The chemical problem at this site on the histone acetyltransferase GCN5, from Eurotiomycetidae, was its mixed surface. Aromatic and aliphatic side chains lay among acidic loops and helical lysines, so an antibody Fv had to cover nonpolar patches without stranding the charges beside them. All structures and binding effects here were computed, and none was measured.

Target: MDELARAPRHGPHFNELRRFLNQIQNHKQAWTFLSPVNKDEVPDYYNVITSPMDLSAMEQRLGQDSYTAPKDLVANLTLIFSNCRPYNDATTVYAKCANKLEKYMWSLIKEIPEWFDLLEE

Starting Fv: VH: QVQLVQSGAEVKKPGSSVKVSCRASGGTFSKSSISWVRQAPGQGLEWMGGISVSKDRTHYAQKFQGRVTITADASTSTAYMELSSLRSEDTAVYYCARLADPDDDDDDKLITGFPYWGQGTLVTVSS VL: AIRMTQSPSSVSASVGDRVTITCRASQSIFPVLAWYQQKPGKAPKLLIYSASNLQSGVPSRFSGSGSGTDFTLTISSLQPEDFATYYCQQDLRQYYTFGPGTKVDIK

The two are predicted to dock like this:
Amino acid sequence: MDELARAPRHGPHFNELRRFLNQIQNHKQAWTFLSPVNKDEVPDYYNVITSPMDLSAMEQRLGQDSYTAPKDLVANLTLIFSNCRPYNDATTVYAKCANKLEKYMWSLIKEIPEWFDLLEE
Amino acid sequence: QVQLVQSGAEVKKPGSSVKVSCRASGGTFSKSSISWVRQAPGQGLEWMGGISVSKDRTHYAQKFQGRVTITADASTSTAYMELSSLRSEDTAVYYCARLADPDDDDDDKLITGFPYWGQGTLVTVSS
Amino acid sequence: AIRMTQSPSSVSASVGDRVTITCRASQSIFPVLAWYQQKPGKAPKLLIYSASNLQSGVPSRFSGSGSGTDFTLTISSLQPEDFATYYCQQDLRQYYTFGPGTKVDIK
Repeated sequence: MDELARAPRHGPHFNELRRFLNQIQNHKQAWTFLSPVNKDEVPDYYNVITSPMDLSAMEQRLGQDSYTAPKDLVANLTLIFSNCRPYNDATTVYAKCANKLEKYMWSLIKEIPEWFDLLEE
Repeated sequence: QVQLVQSGAEVKKPGSSVKVSCRASGGTFSKSSISWVRQAPGQGLEWMGGISVSKDRTHYAQKFQGRVTITADASTSTAYMELSSLRSEDTAVYYCARLADPDDDDDDKLITGFPYWGQGTLVTVSS
Repeated sequence: AIRMTQSPSSVSASVGDRVTITCRASQSIFPVLAWYQQKPGKAPKLLIYSASNLQSGVPSRFSGSGSGTDFTLTISSLQPEDFATYYCQQDLRQYYTFGPGTKVDIK
């Protein structure tokens, strides 16, 4: 792509966050989080989950420069995982996927020295 | 191993209710998910609803919403399905079924579906 | 709720035949599709979970495949004990739907 033909359109963290989000989206356990839950097929979902989040919404927010720092993107990922547990039993594949993907997210963050502040708990 | 034992056959009049029990042994009942599936004579399987015991949350098929009540008693490891306003079309074998317990150590195998089934309870609705 | 169809509704086959049963969902459900076998008077038995994983104790002649909306159950060499009705089943966040069933009869 010819970068000299285009003005920059994104904030200072965009390329770093895009790369990180792509790694999450490409994980084999991400499939259930790629798009919003269909309320016609899961009629009580949005009665339980009042702050829904999914990876497609995060991709849109990233493209709109809504994430000013890595912590804001990680907060939305954490919201995806925390939304999963009140609705889904531990026996469900959805809860299992959330656990595996969250573990993977932290493993990626451990390899990014600039993000080590996020590891403080 | 997980076993599900259901209450015995029942004969009911139209307009009455039936409550079928499903006693679980093995596994951890308080963290289990129990569903109810019925089968009318010569017909296919029909999911009615289920309960997440740990969440104390029920899910019902739209067809049965308002007529079916599913409960669980963790102290006796027993789930119940009550169907009200019975009609002749409700004549069926009623099964309870259970999801596999969580597999914390299996990263590659995500067990889905119902590996455990009760023996079935015939409910006959006749005038 | 997701609509499930199965084809064929019935099949007549001989021992040793390869039998293929298809299941179609009204929207994408991969990988949360299961297959069950049911014989008259008995509870269903789980054969395949997550579209392609063989349940413990199920013979290797059974296999599942598919993704998105289209799934297949294959019996590579039909045995006498395989004459039964086969159901697919979807799981969408603790809401379940069974397909209408496919009866496999002796020819």

Numbering is sequential along each chain. Each variant was compared with the template, meaning the best design up to that point.

### Variant 1: heavy 107

The edit was D to Y at heavy position 107, in CDR-H3, where the aspartate only grazed target K100. The complex showed essentially unchanged predicted binding. The tyrosine lay against target K100 and K103 and made a backbone hydrogen bond to K100, but contact with flexible lysines was probably worth little.

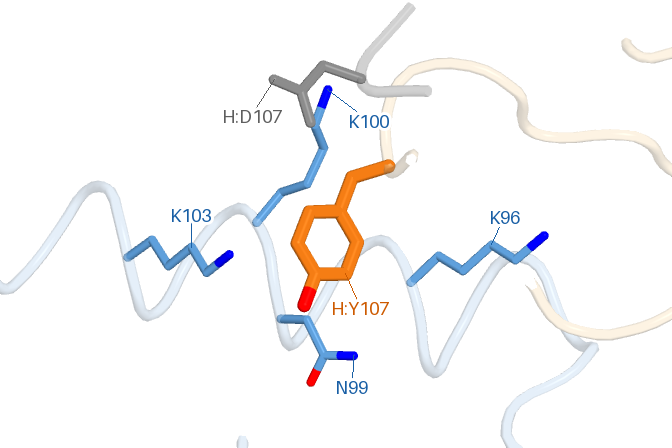
Heavy D to Y at position 107 near target K100 and K103, with the old side chain gray, the new one orange and target residues blue. Here and below, any dashes link polar atoms that lie close in one sampled model; a bond that most other predictions lack is treated as absent in the text.

### Variant 2: heavy 32 and 54, light 92

This variant combined S to T at heavy position 32, S to R at heavy position 54 and L to V at light position 92. Heavy S32 had brushed target D89, heavy S54 had hydrogen-bonded to it, and light L92 had rested on target E41. Together they produced no net change in computed binding. All the new side chains made only marginal contact, so the replaced interactions may have been dispensable.

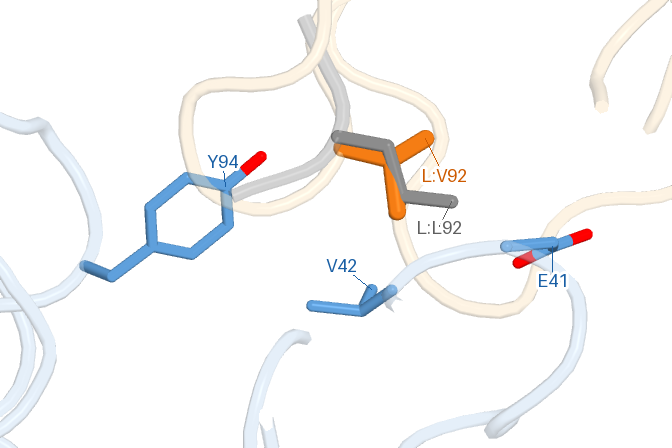
Light L to V at position 92, with target E41, V42 and Y94.

### Variant 3: light 91 and 92

CDR-L3 received D to E at light position 91 and L to I at light position 92. The aspartate had leaned on target Y94 with a backbone hydrogen bond, and the leucine on target E41. The pair was predicted to make a better binder and became the template. The longer glutamate added a side-chain hydrogen bond to Y94, while the isoleucine only skimmed the target. That bond was a plausible cause, though neither edit was tested alone.

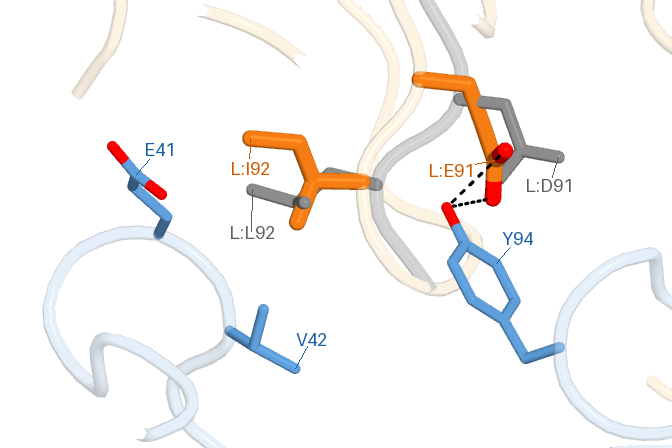
Light D to E at position 91 and L to I at position 92, with target E41, V42 and Y94.

### Variant 4: light 93

Next came R to F at light position 93. The arginine had hydrogen-bonded to target T32 and lain against target V42 and Y94. This edit produced much tighter predicted binding and was carried forward. The phenylalanine gave up T32, kept the backbone hydrogen bond to Y94, and nestled among target V37, V42, Y87, N88 and Y94. This largely nonpolar pocket probably suited a ring better than a charge that was costly to strip of water.

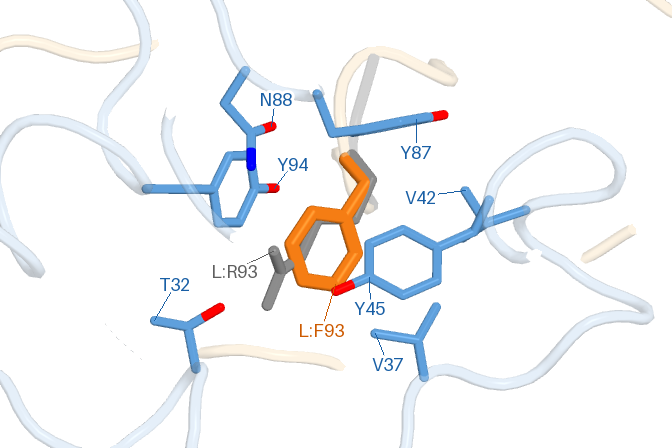
Light R to F at position 93, among target T32, V37, V42, Y87, N88 and Y94.

### Variant 5: light 91

The edit was E to P at light position 91, where glutamate had contacted target Y94 through packing and a backbone hydrogen bond. The predicted effect was strongly unfavorable. Proline lost Y94 and scarcely reached target V93, and heavy-chain hydrogen bonds to target D89 disappeared too. Its rigid ring may have distorted CDR-L3 and shifted the whole Fv.

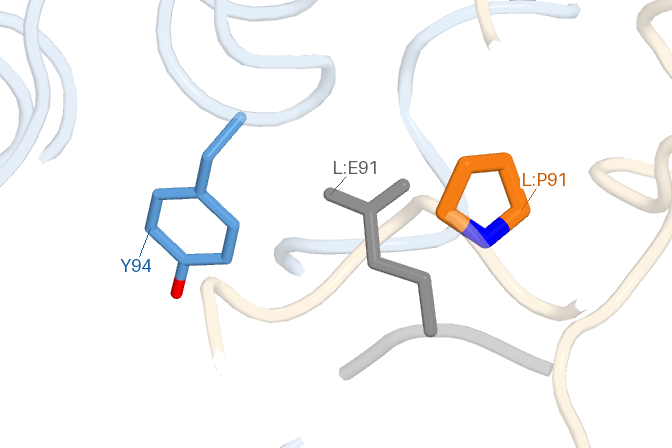
Light E to P at position 91, beside target Y94.

### Variant 6: heavy 99

L to K at heavy position 99 replaced a CDR-H3 leucine that sat against target T92. In the model, binding was about the same. The lysine rested on target T91 instead, its hydrocarbon stem perhaps standing in for leucine.

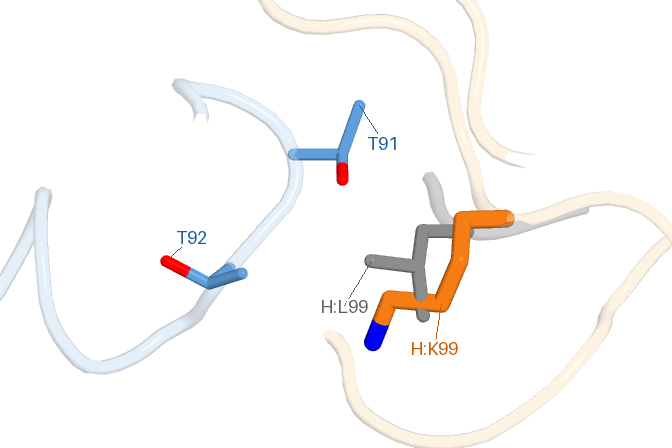
Heavy L to K at position 99, with target T91 and T92.

### Variant 7: heavy 107, light 95

D to S at heavy position 107 came with Y to E at light position 95. The aspartate had a backbone hydrogen bond to target K100, while the tyrosine covered target V42 and P43 and hydrogen-bonded to target D44. The complex showed impaired predicted binding. Serine kept the backbone bond, but glutamate found no lasting contact. Losing the ring and putting an acid near D44 seemed the likelier cause.

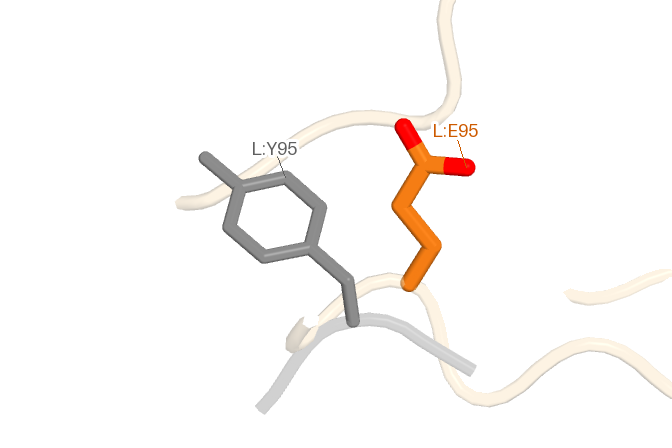
Light Y to E at position 95, with the old binder overlaid on the new pose and no target residue near enough to draw.

### Variant 8: heavy 57, light 93 and 94

The edits were R to Q at heavy position 57, F to K at light position 93 and Q to K at light position 94. The arginine had touched target V48 and the backbone of P86 and Y87, the phenylalanine had filled the pocket, and the glutamine had met target T92. They produced a large loss in computed binding. No reliable pose emerged, so blaming a lysine in the nonpolar pocket was only a guess.

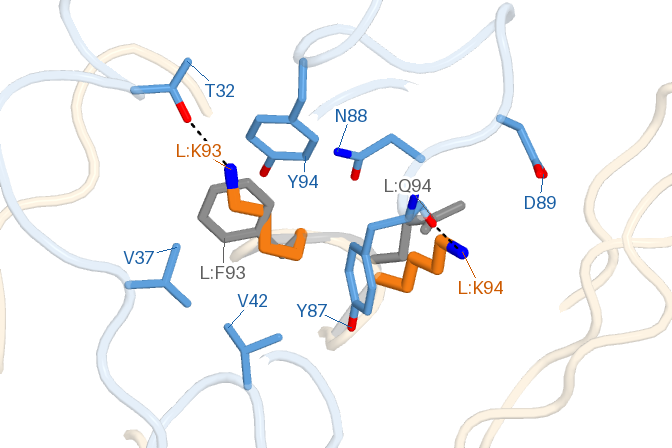
Light F to K at position 93 and Q to K at position 94, with target V37, V42, Y87, N88 and Y94.

### Variant 9: heavy 52, light 95

S to A at heavy position 52 was paired with Y to W at light position 95. The serine had hydrogen-bonded to target D89, and the tyrosine had engaged target V42, P43 and D44. The result was predicted to be a poorer binder. Alanine still touched D89 but had no hydroxyl to offer. Tryptophan kept P43 and bonded to target Y87, but lost V42 and D44. Either missing bond to an aspartate could have mattered.

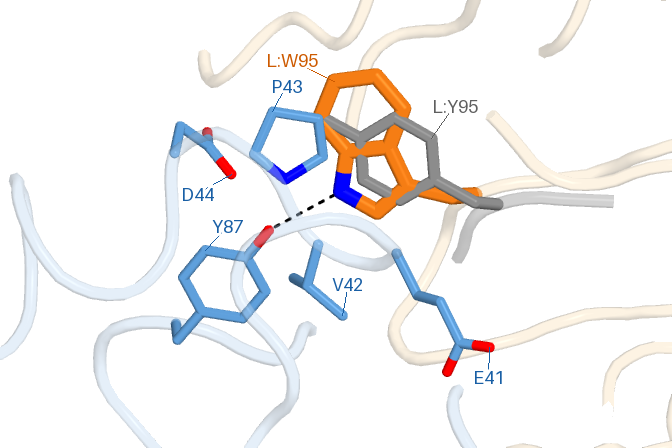
Light Y to W at position 95, with target V42, P43, D44 and Y87.

### Variant 10: heavy 54, light 30 and 95

This variant carried S to D at heavy position 54, F to V at light position 30 and Y to K at light position 95. The serine had bonded to target D89, the phenylalanine had spanned target W31, T32 and Y94, and the tyrosine had covered target V42 to D44. Predicted binding was far looser. Aspartate lost D89, possibly through repulsion, valine reached only W31, and lysine made no stable contact. Their shares could not be separated.

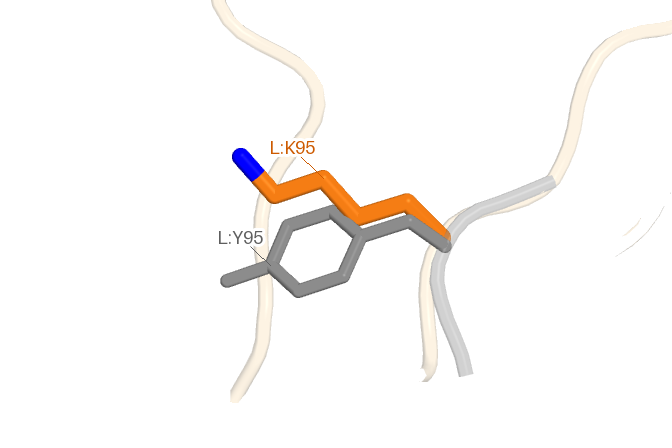
Light Y to K at position 95, with the old binder overlaid on the new pose and no target residue near enough to draw.

### Variant 11: light 32

V to M at light position 32 changed a CDR-L1 residue touching target W31. The computed effect was negligible. Methionine also reached target V93 and Y94, but light F30 and E91 lost their packing against Y94, which suggested an even trade.

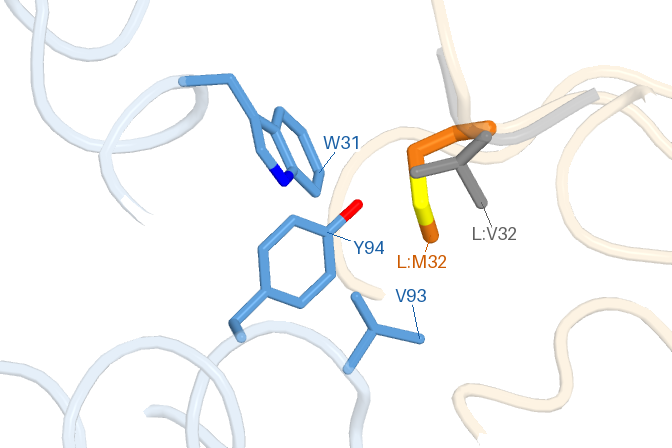
Light V to M at position 32, with target W31, V93 and Y94.

### Variant 12: heavy 100

The edit was A to I at heavy position 100, where alanine had been in faint contact with target T91 and K96. Predicted binding improved, and this variant became the template. Isoleucine had no consistent target contact, so the interface did not explain the gain. It may have steadied CDR-H3.

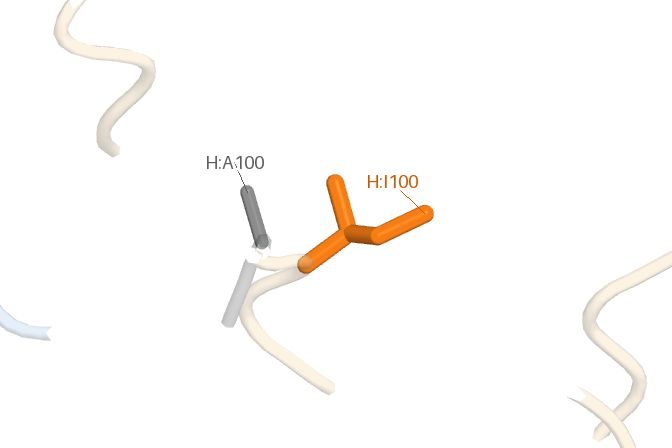
Heavy A to I at position 100, with no target residue near enough to draw.

### Variant 13: heavy 55, 57 and 104

The heavy chain received K to L at position 55, R to Y at position 57 and D to L at position 104. The lysine had touched target D89 and the R85 backbone, the arginine target V48 and the P86 and Y87 backbone, and the aspartate had grazed target K96. The complex showed improved predicted binding, and all the edits were kept.

Heavy L55 settled on target Y87, N88 and D89, and heavy Y57 lay against target D44, V48 and Y87, hydrogen-bonding to D44. Heavy L104 made no steady contact, though neighboring heavy D105 gained a salt bridge to target K96. Better coverage around Y87 may have helped, but no edit was isolated.

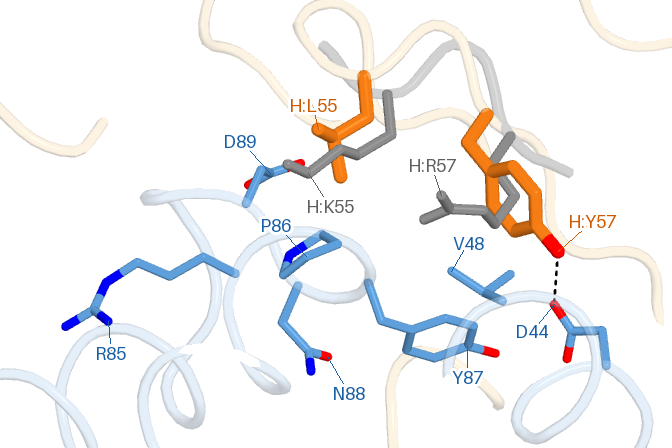
Heavy K to L at position 55 and R to Y at position 57, with target D44, V48, Y87, N88 and D89.

### Variant 14: light 31

P to E at light position 31 replaced a proline resting on target W31. It produced a large loss in predicted binding. Glutamate did not hold onto the target, and light F30 slipped off target T32 and Y94. Proline had probably both covered the tryptophan and shaped CDR-L1.

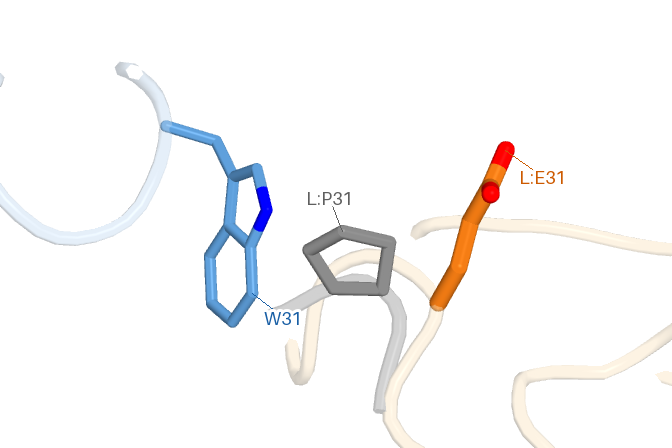
Light P to E at position 31, beside target W31.

### Variant 15: heavy 52 and 102, light 93

The edits were S to Y at heavy position 52, P to M at heavy position 102 and F to W at light position 93. The serine had bonded to target D89, the proline had brushed target T91, and the phenylalanine had contacted target V37, V42 and Y94. The variant was predicted to be a far poorer binder. Without a trustworthy pose, crowding by the larger side chains remained conjecture.

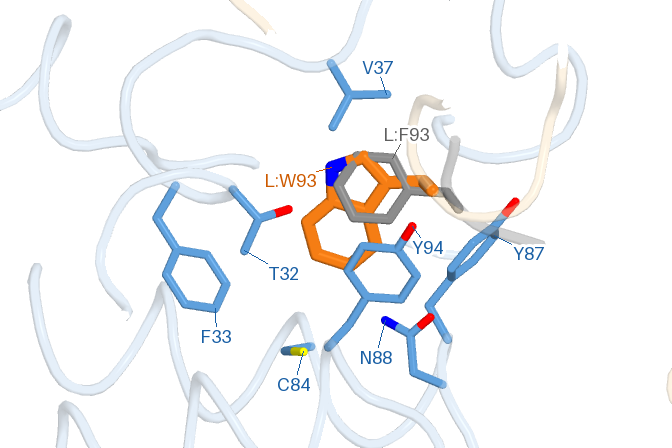
Light F to W at position 93, among target T32, F33, V37, Y87, N88 and Y94.

### Variant 16: light 32 and 93

V to A at light position 32 accompanied F to R at light position 93. The valine had touched target W31, and the phenylalanine had occupied the pocket. Computed binding was much looser. Alanine lost W31, while arginine regained its hydrogen bonds to target T32 but missed target V37. Given variant 4, the returning arginine likely accounted for much of the loss.

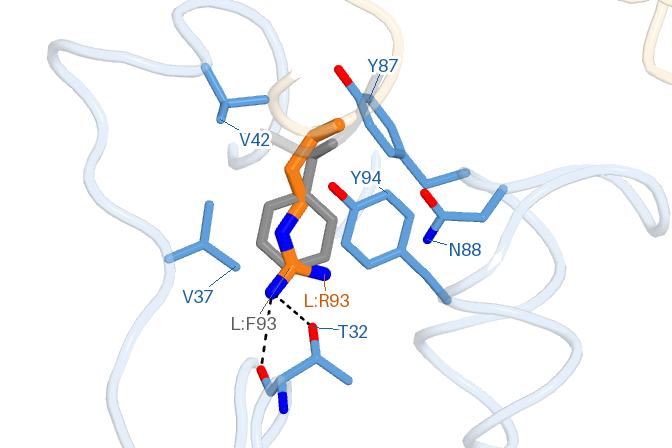
Light F to R at position 93, among target T32, V37, V42, Y87, N88 and Y94.

### What the target wanted

The best design was variant 13, with a confidently modelled interface and far better predicted binding than the start. It carried light E91, I92 and F93 and heavy L55, Y57, I100 and L104.

Final Fv: VH: QVQLVQSGAEVKKPGSSVKVSCRASGGTFSKSSISWVRQAPGQGLEWMGGISVSLDYTHYAQKFQGRVTITADASTSTAYMELSSLRSEDTAVYYCARLIDPDLDDDDKLITGFPYWGQGTLVTVSS VL: AIRMTQSPSSVSASVGDRVTITCRASQSIFPVLAWYQQKPGKAPKLLIYSASNLQSGVPSRFSGSGSGTDFTLTISSLQPEDFATYYCQQEIFQYYTFGPGTKVDIK

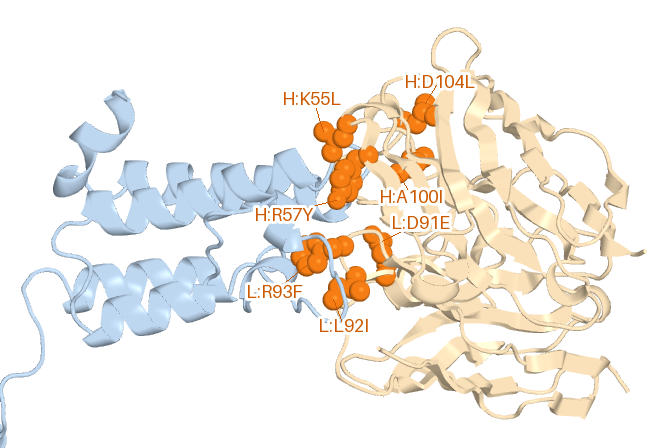
The final complex, with the target pale blue, the binder pale orange and side chains differing from the start as orange spheres.

Above all, the predictions favored phenylalanine at light 93, against target V37, V42 and Y94, with light E91 also engaging Y94. They favored nonpolar cover of target W31 by light F30, P31 and V32, and tyrosine at light 95 to cover target V42 and P43 while bonding to D44. On the heavy side, with evidence from combined edits only, they favored a small hydroxyl at 52 for target D89, and leucine at 55 and tyrosine at 57 around target Y87. Isoleucine at heavy 100 helped without evident contact, while heavy 99 and 107 tolerated the single edits tried.

The predictions argued against proline at light 91, glutamate at light 31 and arginine at light 93. Every variant that replaced light F93 or Y95, even with tryptophan, was also predicted to bind worse, although each carried other edits.